# Designing a minibinder for a DUF1330 protein

An arginine on a loop marks the binding site of the target, a DUF1330 domain-containing protein from Gammaproteobacteria. All structures and binding outcomes here are computed predictions, not measurements.

Target sequence: MAAYLLAVCEVTNRTEELKEYQVKSAELIAKYGGKYVIRGPSAENIEGDGLQGKFVVLSKWQSIDDVHAFVNGDEYQNNVKHLRDGTGNYHIAIYEGA

Starting binder: GNFSDKELEKILEEMINAKDFEKTLKGYFNSFTAKEFKKLLKELTKEIRDVASSEKVDADKLDQLEYDYQILFKYFKKKEAEEANQ

Predicted structure:
Amino acid sequence: MAAYLLAVCEVTNRTEELKEYQVKSAELIAKYGGKYVIRGPSAENIEGDGLQGKFVVLSKWQSIDDVHAFVNGDEYQNNVKHLRDGTGNYHIAIYEGA
Amino acid sequence: GNFSDKELEKILEEMINAKDFEKTLKGYFNSFTAKEFKKLLKELTKEIRDVASSEKVDADKLDQLEYDYQILFKYFKKKEAEEANQ
Repeated sequence: MAAYLLAVCEVTNRTEELKEYQVKSAELIAKYGGKYVIRGPSAENIEGDGLQGKFVVLSKWQSIDDVHAFVNGDEYQNNVKHLRDGTGNYHIAIYEGA
Repeated sequence: GNFSDKELEKILEEMINAKDFEKTLKGYFNSFTAKEFKKLLKELTKEIRDVASSEKVDADKLDQLEYDYQILFKYFKKKEAEEANQ
């Protein structure tokens, strides 16, 4: 069953480390089998302001186990995640496909 | 006010390529309506999508466009509030 990793991102402090995060997280996501399907702000906001001005990053994965291997693994947790410390407000969740 | 879609696209390209995006945008602020800001945001979203979807993502360009988007959005909200108070 396909799984999806959703991040809703509001960057409040742009750093050189955040650029490194963007490069390294993309490399690691690809290594663990994730594929980006959305990356950027909304095309249109229909109702509510909770997503306005924020960026959405959505990746598709063959299984939730693959997402867990990336998200909970040492490579992400120890080497990559900290690069975005203090850079913004992030809401991240895993969804399973229908 | 009263810019065509093509004029707005040209102005957005000017601002993206300027040395200081925010300074350039401030020069246009009184000329733009909130509706025109929405059009600019929509065009910048297309540019971000195109950069983010390329085979070799230019991280510096993507970061700069994301930053420009946040600035543009801030000024849109300011203009929107001004129009609401008139």

That arginine is target R14. The site also spans a helix (target K19, Q22, V23), strands (target V11, R39, F55) and further loops (target P41, Q52, G53). The 86-residue binder faces it with helix 3, which includes positions 42–53, and helix 4, which includes 59–77.

Residues belong to the binder unless labelled as the target's. Each trial modifies the running best, initially the starting binder, and its mutations carry forward only where stated.

## Trial 1

L62 grazes target R39, and F73 rests against target Q52 and G53. Is L62K+F73Y expected to keep, gain or lose binding?

Prediction: Likely to lose binding. The variant cannot be placed reliably, so contacts offer no explanation.

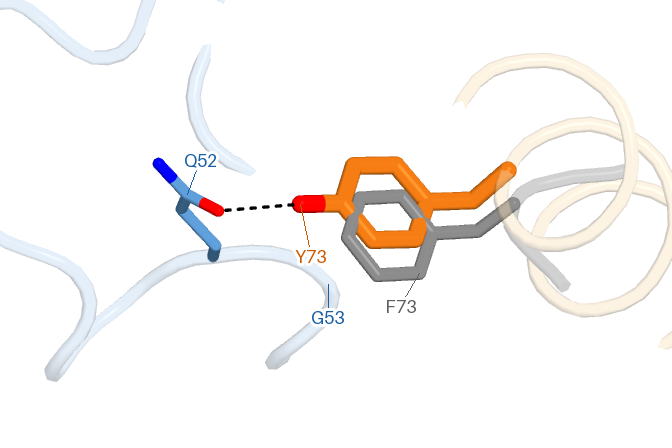
F73Y appears with the old side chain gray, the new one orange, and target Q52 and G53 blue. Throughout, dashed lines are the polar contacts of just the one model drawn; the text follows the consensus of the predictions, so the two can differ.

## Trial 2

R49 has no stable partner, while A59 brushes target Q22 and V23. Could R49Q+A59Y give a tighter hold?

Prediction: Yes, a much tighter modelled hold, and both mutations carry forward. Y59 packs against target Q22 and V23 and hydrogen-bonds to target R39, while Q49 makes only glancing contact. The pair probably benefits from a ring bridging the target's helix and strand.

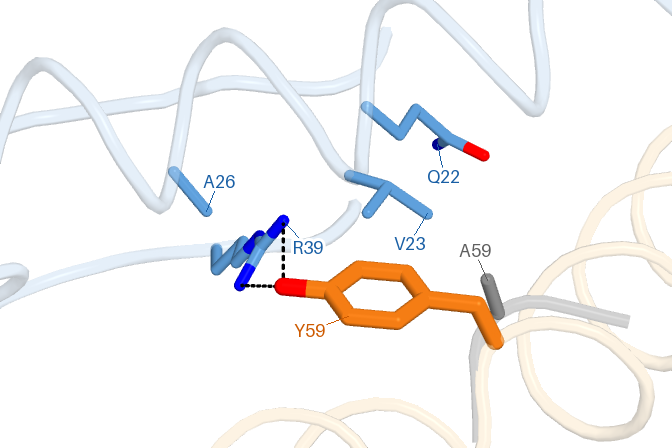
A59Y is shown with target Q22, V23, A26 and R39.

## Trial 3

Y69 contacts target P41 and F55, Q70 hydrogen-bonds to target R14 and the target V11 backbone, and F73 covers target Q52 and G53. Does Y69I+Q70L+F73T improve binding?

Prediction: No, predicted binding declines sharply. No dependable pose emerges, though removing aromatic rings and an amide plausibly costs both packing and hydrogen bonds.

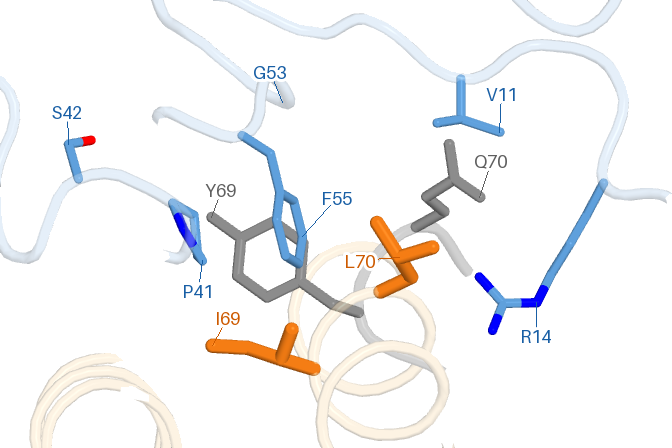
Y69I+Q70L is shown with target V11, R14, P41 and F55.

## Trial 4

K42 forms a salt bridge with target E44, T45 meets target P41, and Y59 spans target Q22, V23 and R39. Which binds more strongly, K42E+T45Q+Y59G or the running best?

Prediction: The running best, by a wide computed margin. Q45 extends its packing to target S42 and A43, but E42 loses the salt bridge and G59 only skims target V23. D60 also loses its salt bridge to target K19. Charge reversal and ring removal may both contribute.

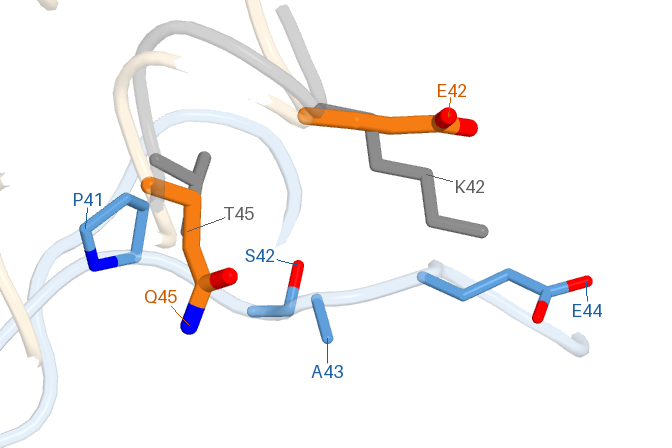
K42E+T45Q is shown with target P41, S42, A43 and E44.

## Trial 5

D63 and E66 form salt bridges with target R14, and K77 hydrogen-bonds to target Q52. Is D63T+E66F+K77R an upgrade?

Prediction: No, it is a large predicted downgrade. F66 packs against target V11 and F55, but both bridges vanish, as do the hydrogen bonds from Q70 to target R14 and from position 77 to target Q52. Added hydrophobic contact apparently cannot replace these polar links.

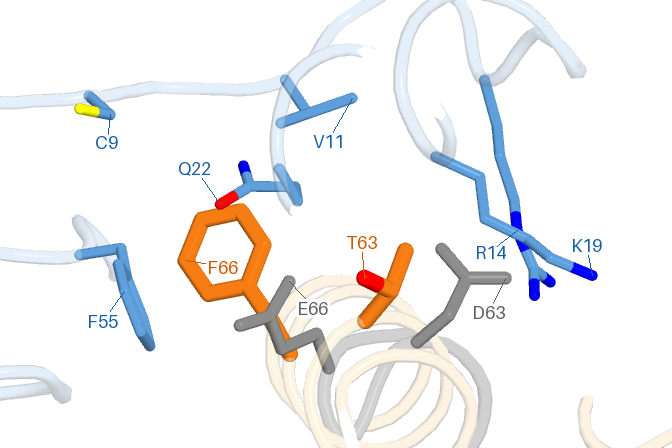
D63T+E66F is shown with target V11, R14, K19 and F55.

## Trial 6

Besides pairing with target R14, D63 leans on target K19, and E66 contacts target Q22 and F55. Should D63Y+E66R be considered a downgrade?

Prediction: Yes, a downgrade is expected. Y63 lies against target R14, L18 and K19 and hydrogen-bonds to the target T15 backbone, while R66 retains only target F55. Replacing the acids and adding positive charge near an arginine probably outweighs the new contacts.

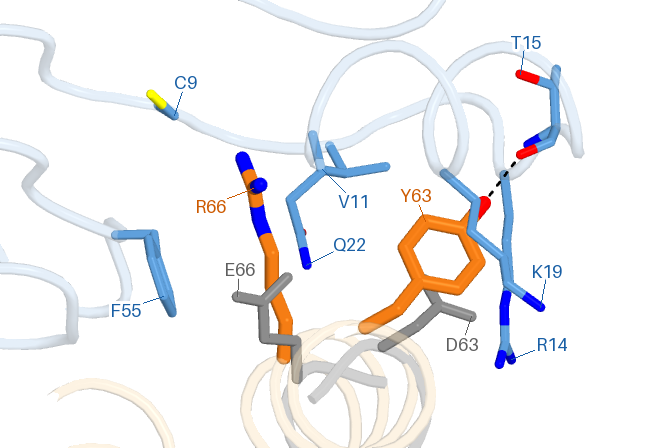
D63Y+E66R is shown with target R14, T15, K19 and F55.

## Trial 7

V57, in a loop, grazes target R39, while E66 engages target R14, Q22 and F55. Is V57R+E66T expected to keep, gain or lose binding?

Prediction: Likely to lose binding heavily. R57 finds no lasting partner, T66 keeps only target F55, and Q70 loses its bond to target R14. Threonine, short and neutral, seems unable to do the glutamate's polar work.

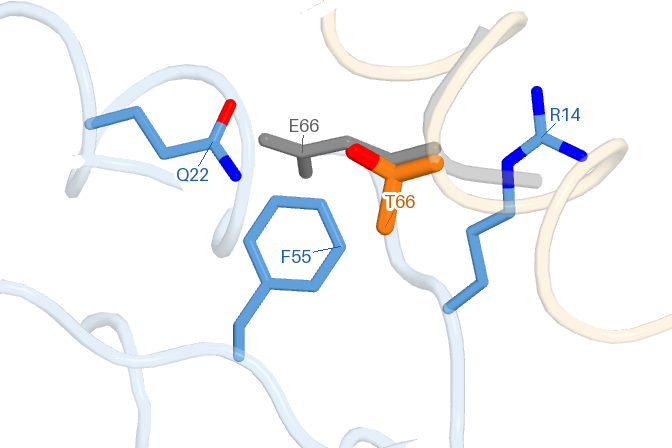
E66T is shown with target R14, Q22 and F55.

## Trial 8

Y59 spans target Q22, V23 and R39, and F73 covers target Q52 and G53. Could Y59M+F73L tighten the hold?

Prediction: No, the predicted hold is far looser. Flat rings may suit these surfaces better than aliphatic chains, but the modelled complex is too uncertain to tell.

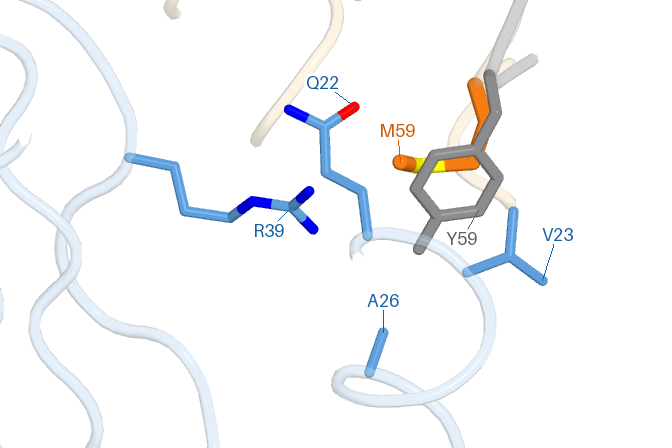
Y59M is shown with target Q22, V23, A26 and R39.

## Trial 9

Y59 hydrogen-bonds to target R39, and E66 pairs with target R14. Does Y59F+E66Q improve on the running best?

Prediction: No, computed binding declines. F59 packs along the target helix, and Q66 keeps target Q22 and F55, but neither bonds to an arginine. Q70 also loses its bond to target R14. With packing preserved, the missing hydroxyl, charge or both are the likely cause.

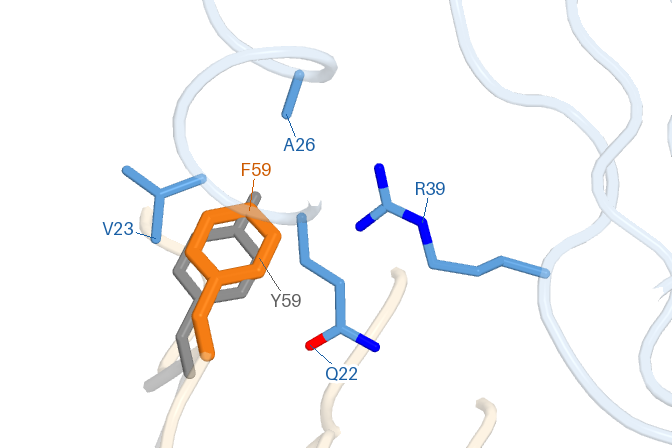
Y59F is shown with target Q22, V23, A26 and R39.

## Trial 10

Y59 links the target helix to target R39, while F73 sits against target Q52 and G53. Which binds more strongly, Y59W+F73T or the running best?

Prediction: The running best is modelled as stronger. W59 covers target Q22, V23 and A26 without bonding to target R39, and T73 hardly reaches target G53. A larger ring seems not to offset those losses.

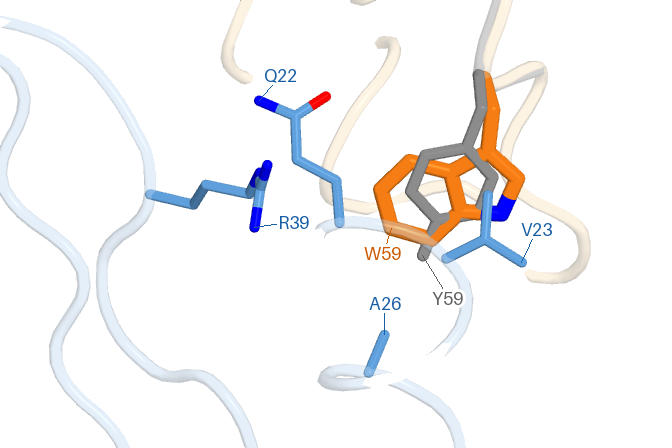
Y59W is shown with target Q22, V23, A26 and R39.

## Trial 11

Y59 hydrogen-bonds to target R39, and Q70 to target V11 and R14. Is Y59M+Q70G an upgrade?

Prediction: No, a steep downgrade is expected. M59 still touches target Q22 and V23, but G70 makes no sustained contact. Hydrogen bonds disappear at both positions, and glycine may also destabilize helix 4.

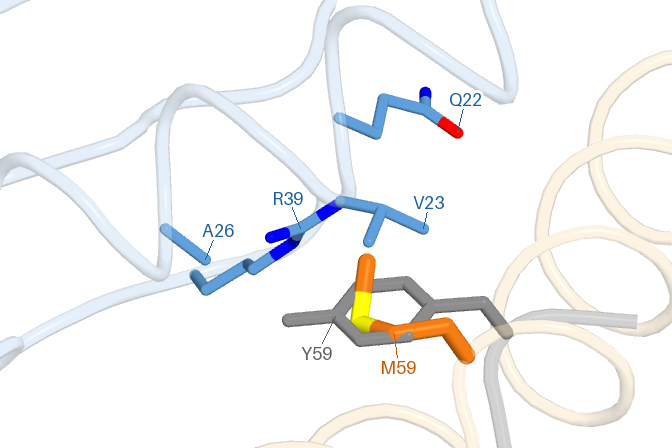
Y59M is shown with target Q22, V23, A26 and R39.

## Trial 12

Q49 brushes target R39 and P41, and Y59 engages target Q22, V23 and R39. Should Q49F+Y59Q count as a downgrade?

Prediction: Yes, a large predicted downgrade. Glutamine may be a poor substitute for the ring, although no trustworthy pose is available to support this.

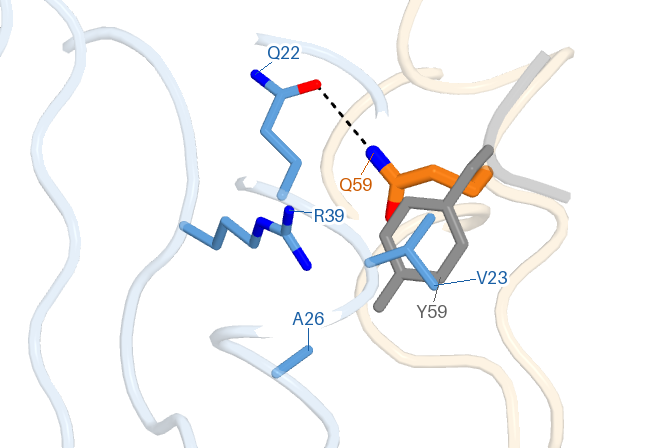
Y59Q is shown with target Q22, V23, A26 and R39.

## Trial 13

T45 rests on target P41, while Q49 skims target R39 and P41. Is T45A+Q49D expected to keep, gain or lose binding?

Prediction: Likely to gain binding, so both mutations carry forward. A45 still meets target P41, D49 only grazes target R39, and target F55 gains contact with Q70 while losing I48. These shifts do not clearly explain the gain, though alanine's preference for helices may help.

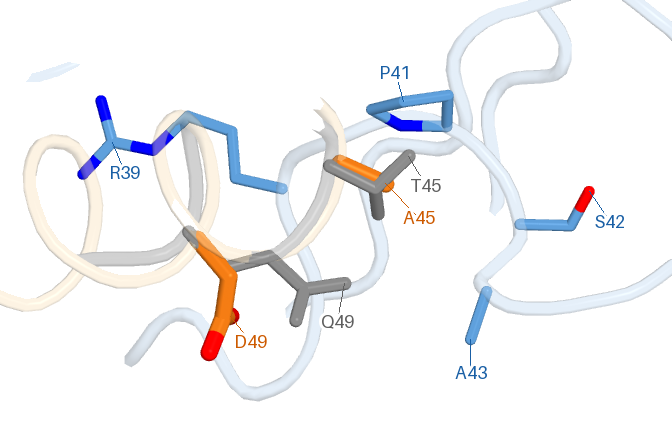
T45A+Q49D is shown with target R39, P41, S42 and A43.

## Trial 14

I48 contacts target P41, and F73 covers target Q52 and G53. Could I48L+F73Y give a tighter hold?

Prediction: No, the modelled hold is looser. Both replacements keep their packing partners, and Y73 adds a hydrogen bond to target Q52, so the contacts leave this decline unexplained.

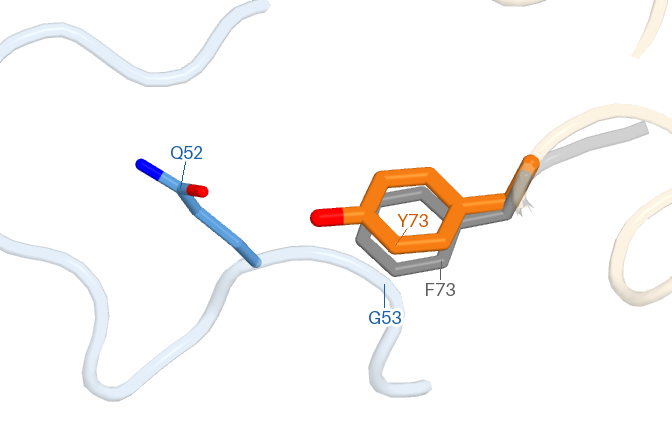
F73Y is shown with target Q52 and G53.

## Trial 15

D49 grazes target R39, A52 packs against it, and S53 has no regular partner. Does D49Q+A52G+S53T improve binding?

Prediction: Yes, predicted binding improves, making this the running best. Q49 hydrogen-bonds to the backbone of target V37 and R39 and lies against target I38. The G52 backbone bonds to target R39, while T53 makes only light contact. Since Q49 contributed little contact earlier, glycine may be letting helix 3 approach the strand more closely.

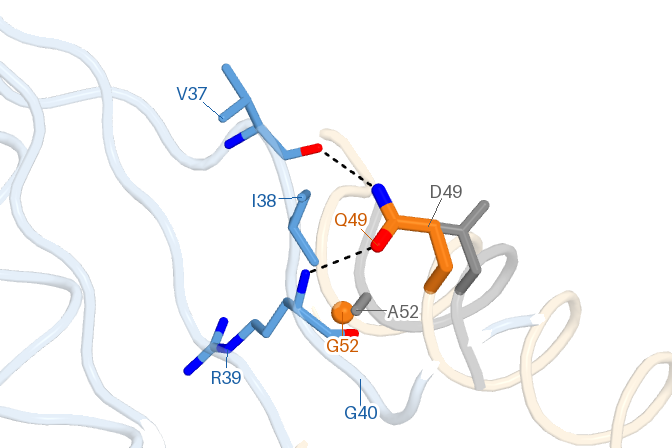
D49Q+A52G is shown with target V37, I38, R39 and G40.

## Trial 16

E66 engages target R14, Q22 and F55, and Q70 contacts target V11, R14 and F55. Which binds more strongly, E66N+Q70Y or the running best?

Prediction: The running best is expected to be stronger. N66 keeps only target F55, and Y70 finds no stable partner. Asparagine is probably too short, and tyrosine too bulky, to rebuild the polar network.

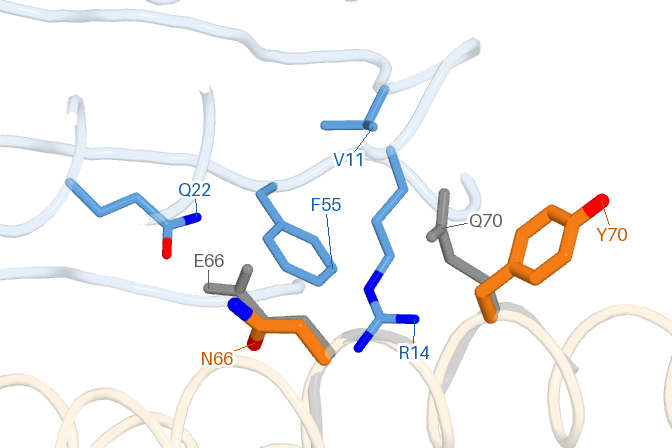
E66N+Q70Y is shown with target V11, R14, Q22 and F55.

## Trial 17

I48 touches target P41, Y59 spans target Q22, V23 and R39, and F73 covers target Q52 and G53. Is I48S+Y59E+F73Y an upgrade?

Prediction: No, it is a major computed downgrade. S48 hydrogen-bonds to the backbone of target R39, E59 forms a salt bridge with that arginine, and Y73 bonds to target Q52. These gains are probably outweighed by reduced packing at positions 48 and 59 and by lost links from G52 to target R39 and D60 to target K19.

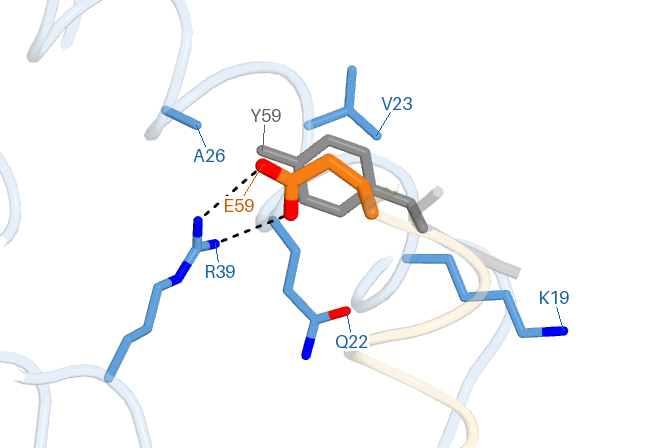
Y59E is shown with target K19, Q22, V23 and R39.

## What this target wants from a binder

The overall best comes from trial 15. It carries T45A+R49Q+A52G+S53T+A59Y and is predicted to bind far better than the start, with a confidently modelled interface.

Final binder: GNFSDKELEKILEEMINAKDFEKTLKGYFNSFTAKEFKKLLKELAKEIQDVGTSEKVDYDKLDQLEYDYQILFKYFKKKEAEEANQ

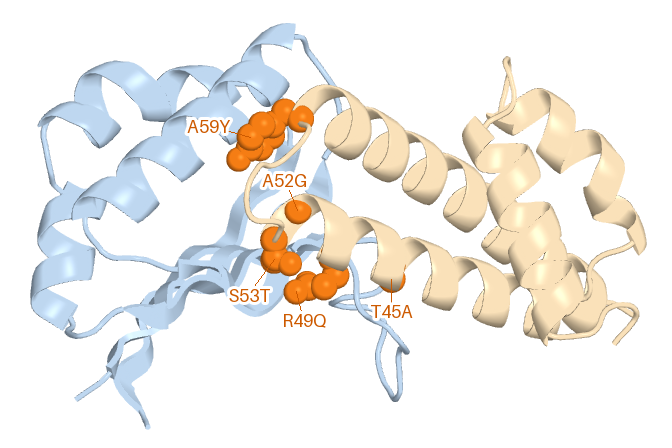
The final complex shows the target in pale blue, the binder in pale orange, and side chains changed from the start as orange spheres.

Because every trial combines mutations, individual preferences are inferences. On helix 4, the predictions favor acidic D63 and E66 and the amide of Q70 around target R14. They also favor tyrosine at 59, which both packs against the target helix and hydrogen-bonds to target R39. Aromatic Y69 suits target P41 and F55, as F73 suits target Q52 and G53.

On helix 3, they favor small A45 and hydrophobic I48 against target P41, with the amide of Q49 and the backbone of G52 along the neighboring strand. Salt bridges from K42 to target E44 and D60 to target K19 flank the interface.

The predictions argue against removing the acids near target R14, replacing Y59 or F73, or giving up established packing for a new polar bond.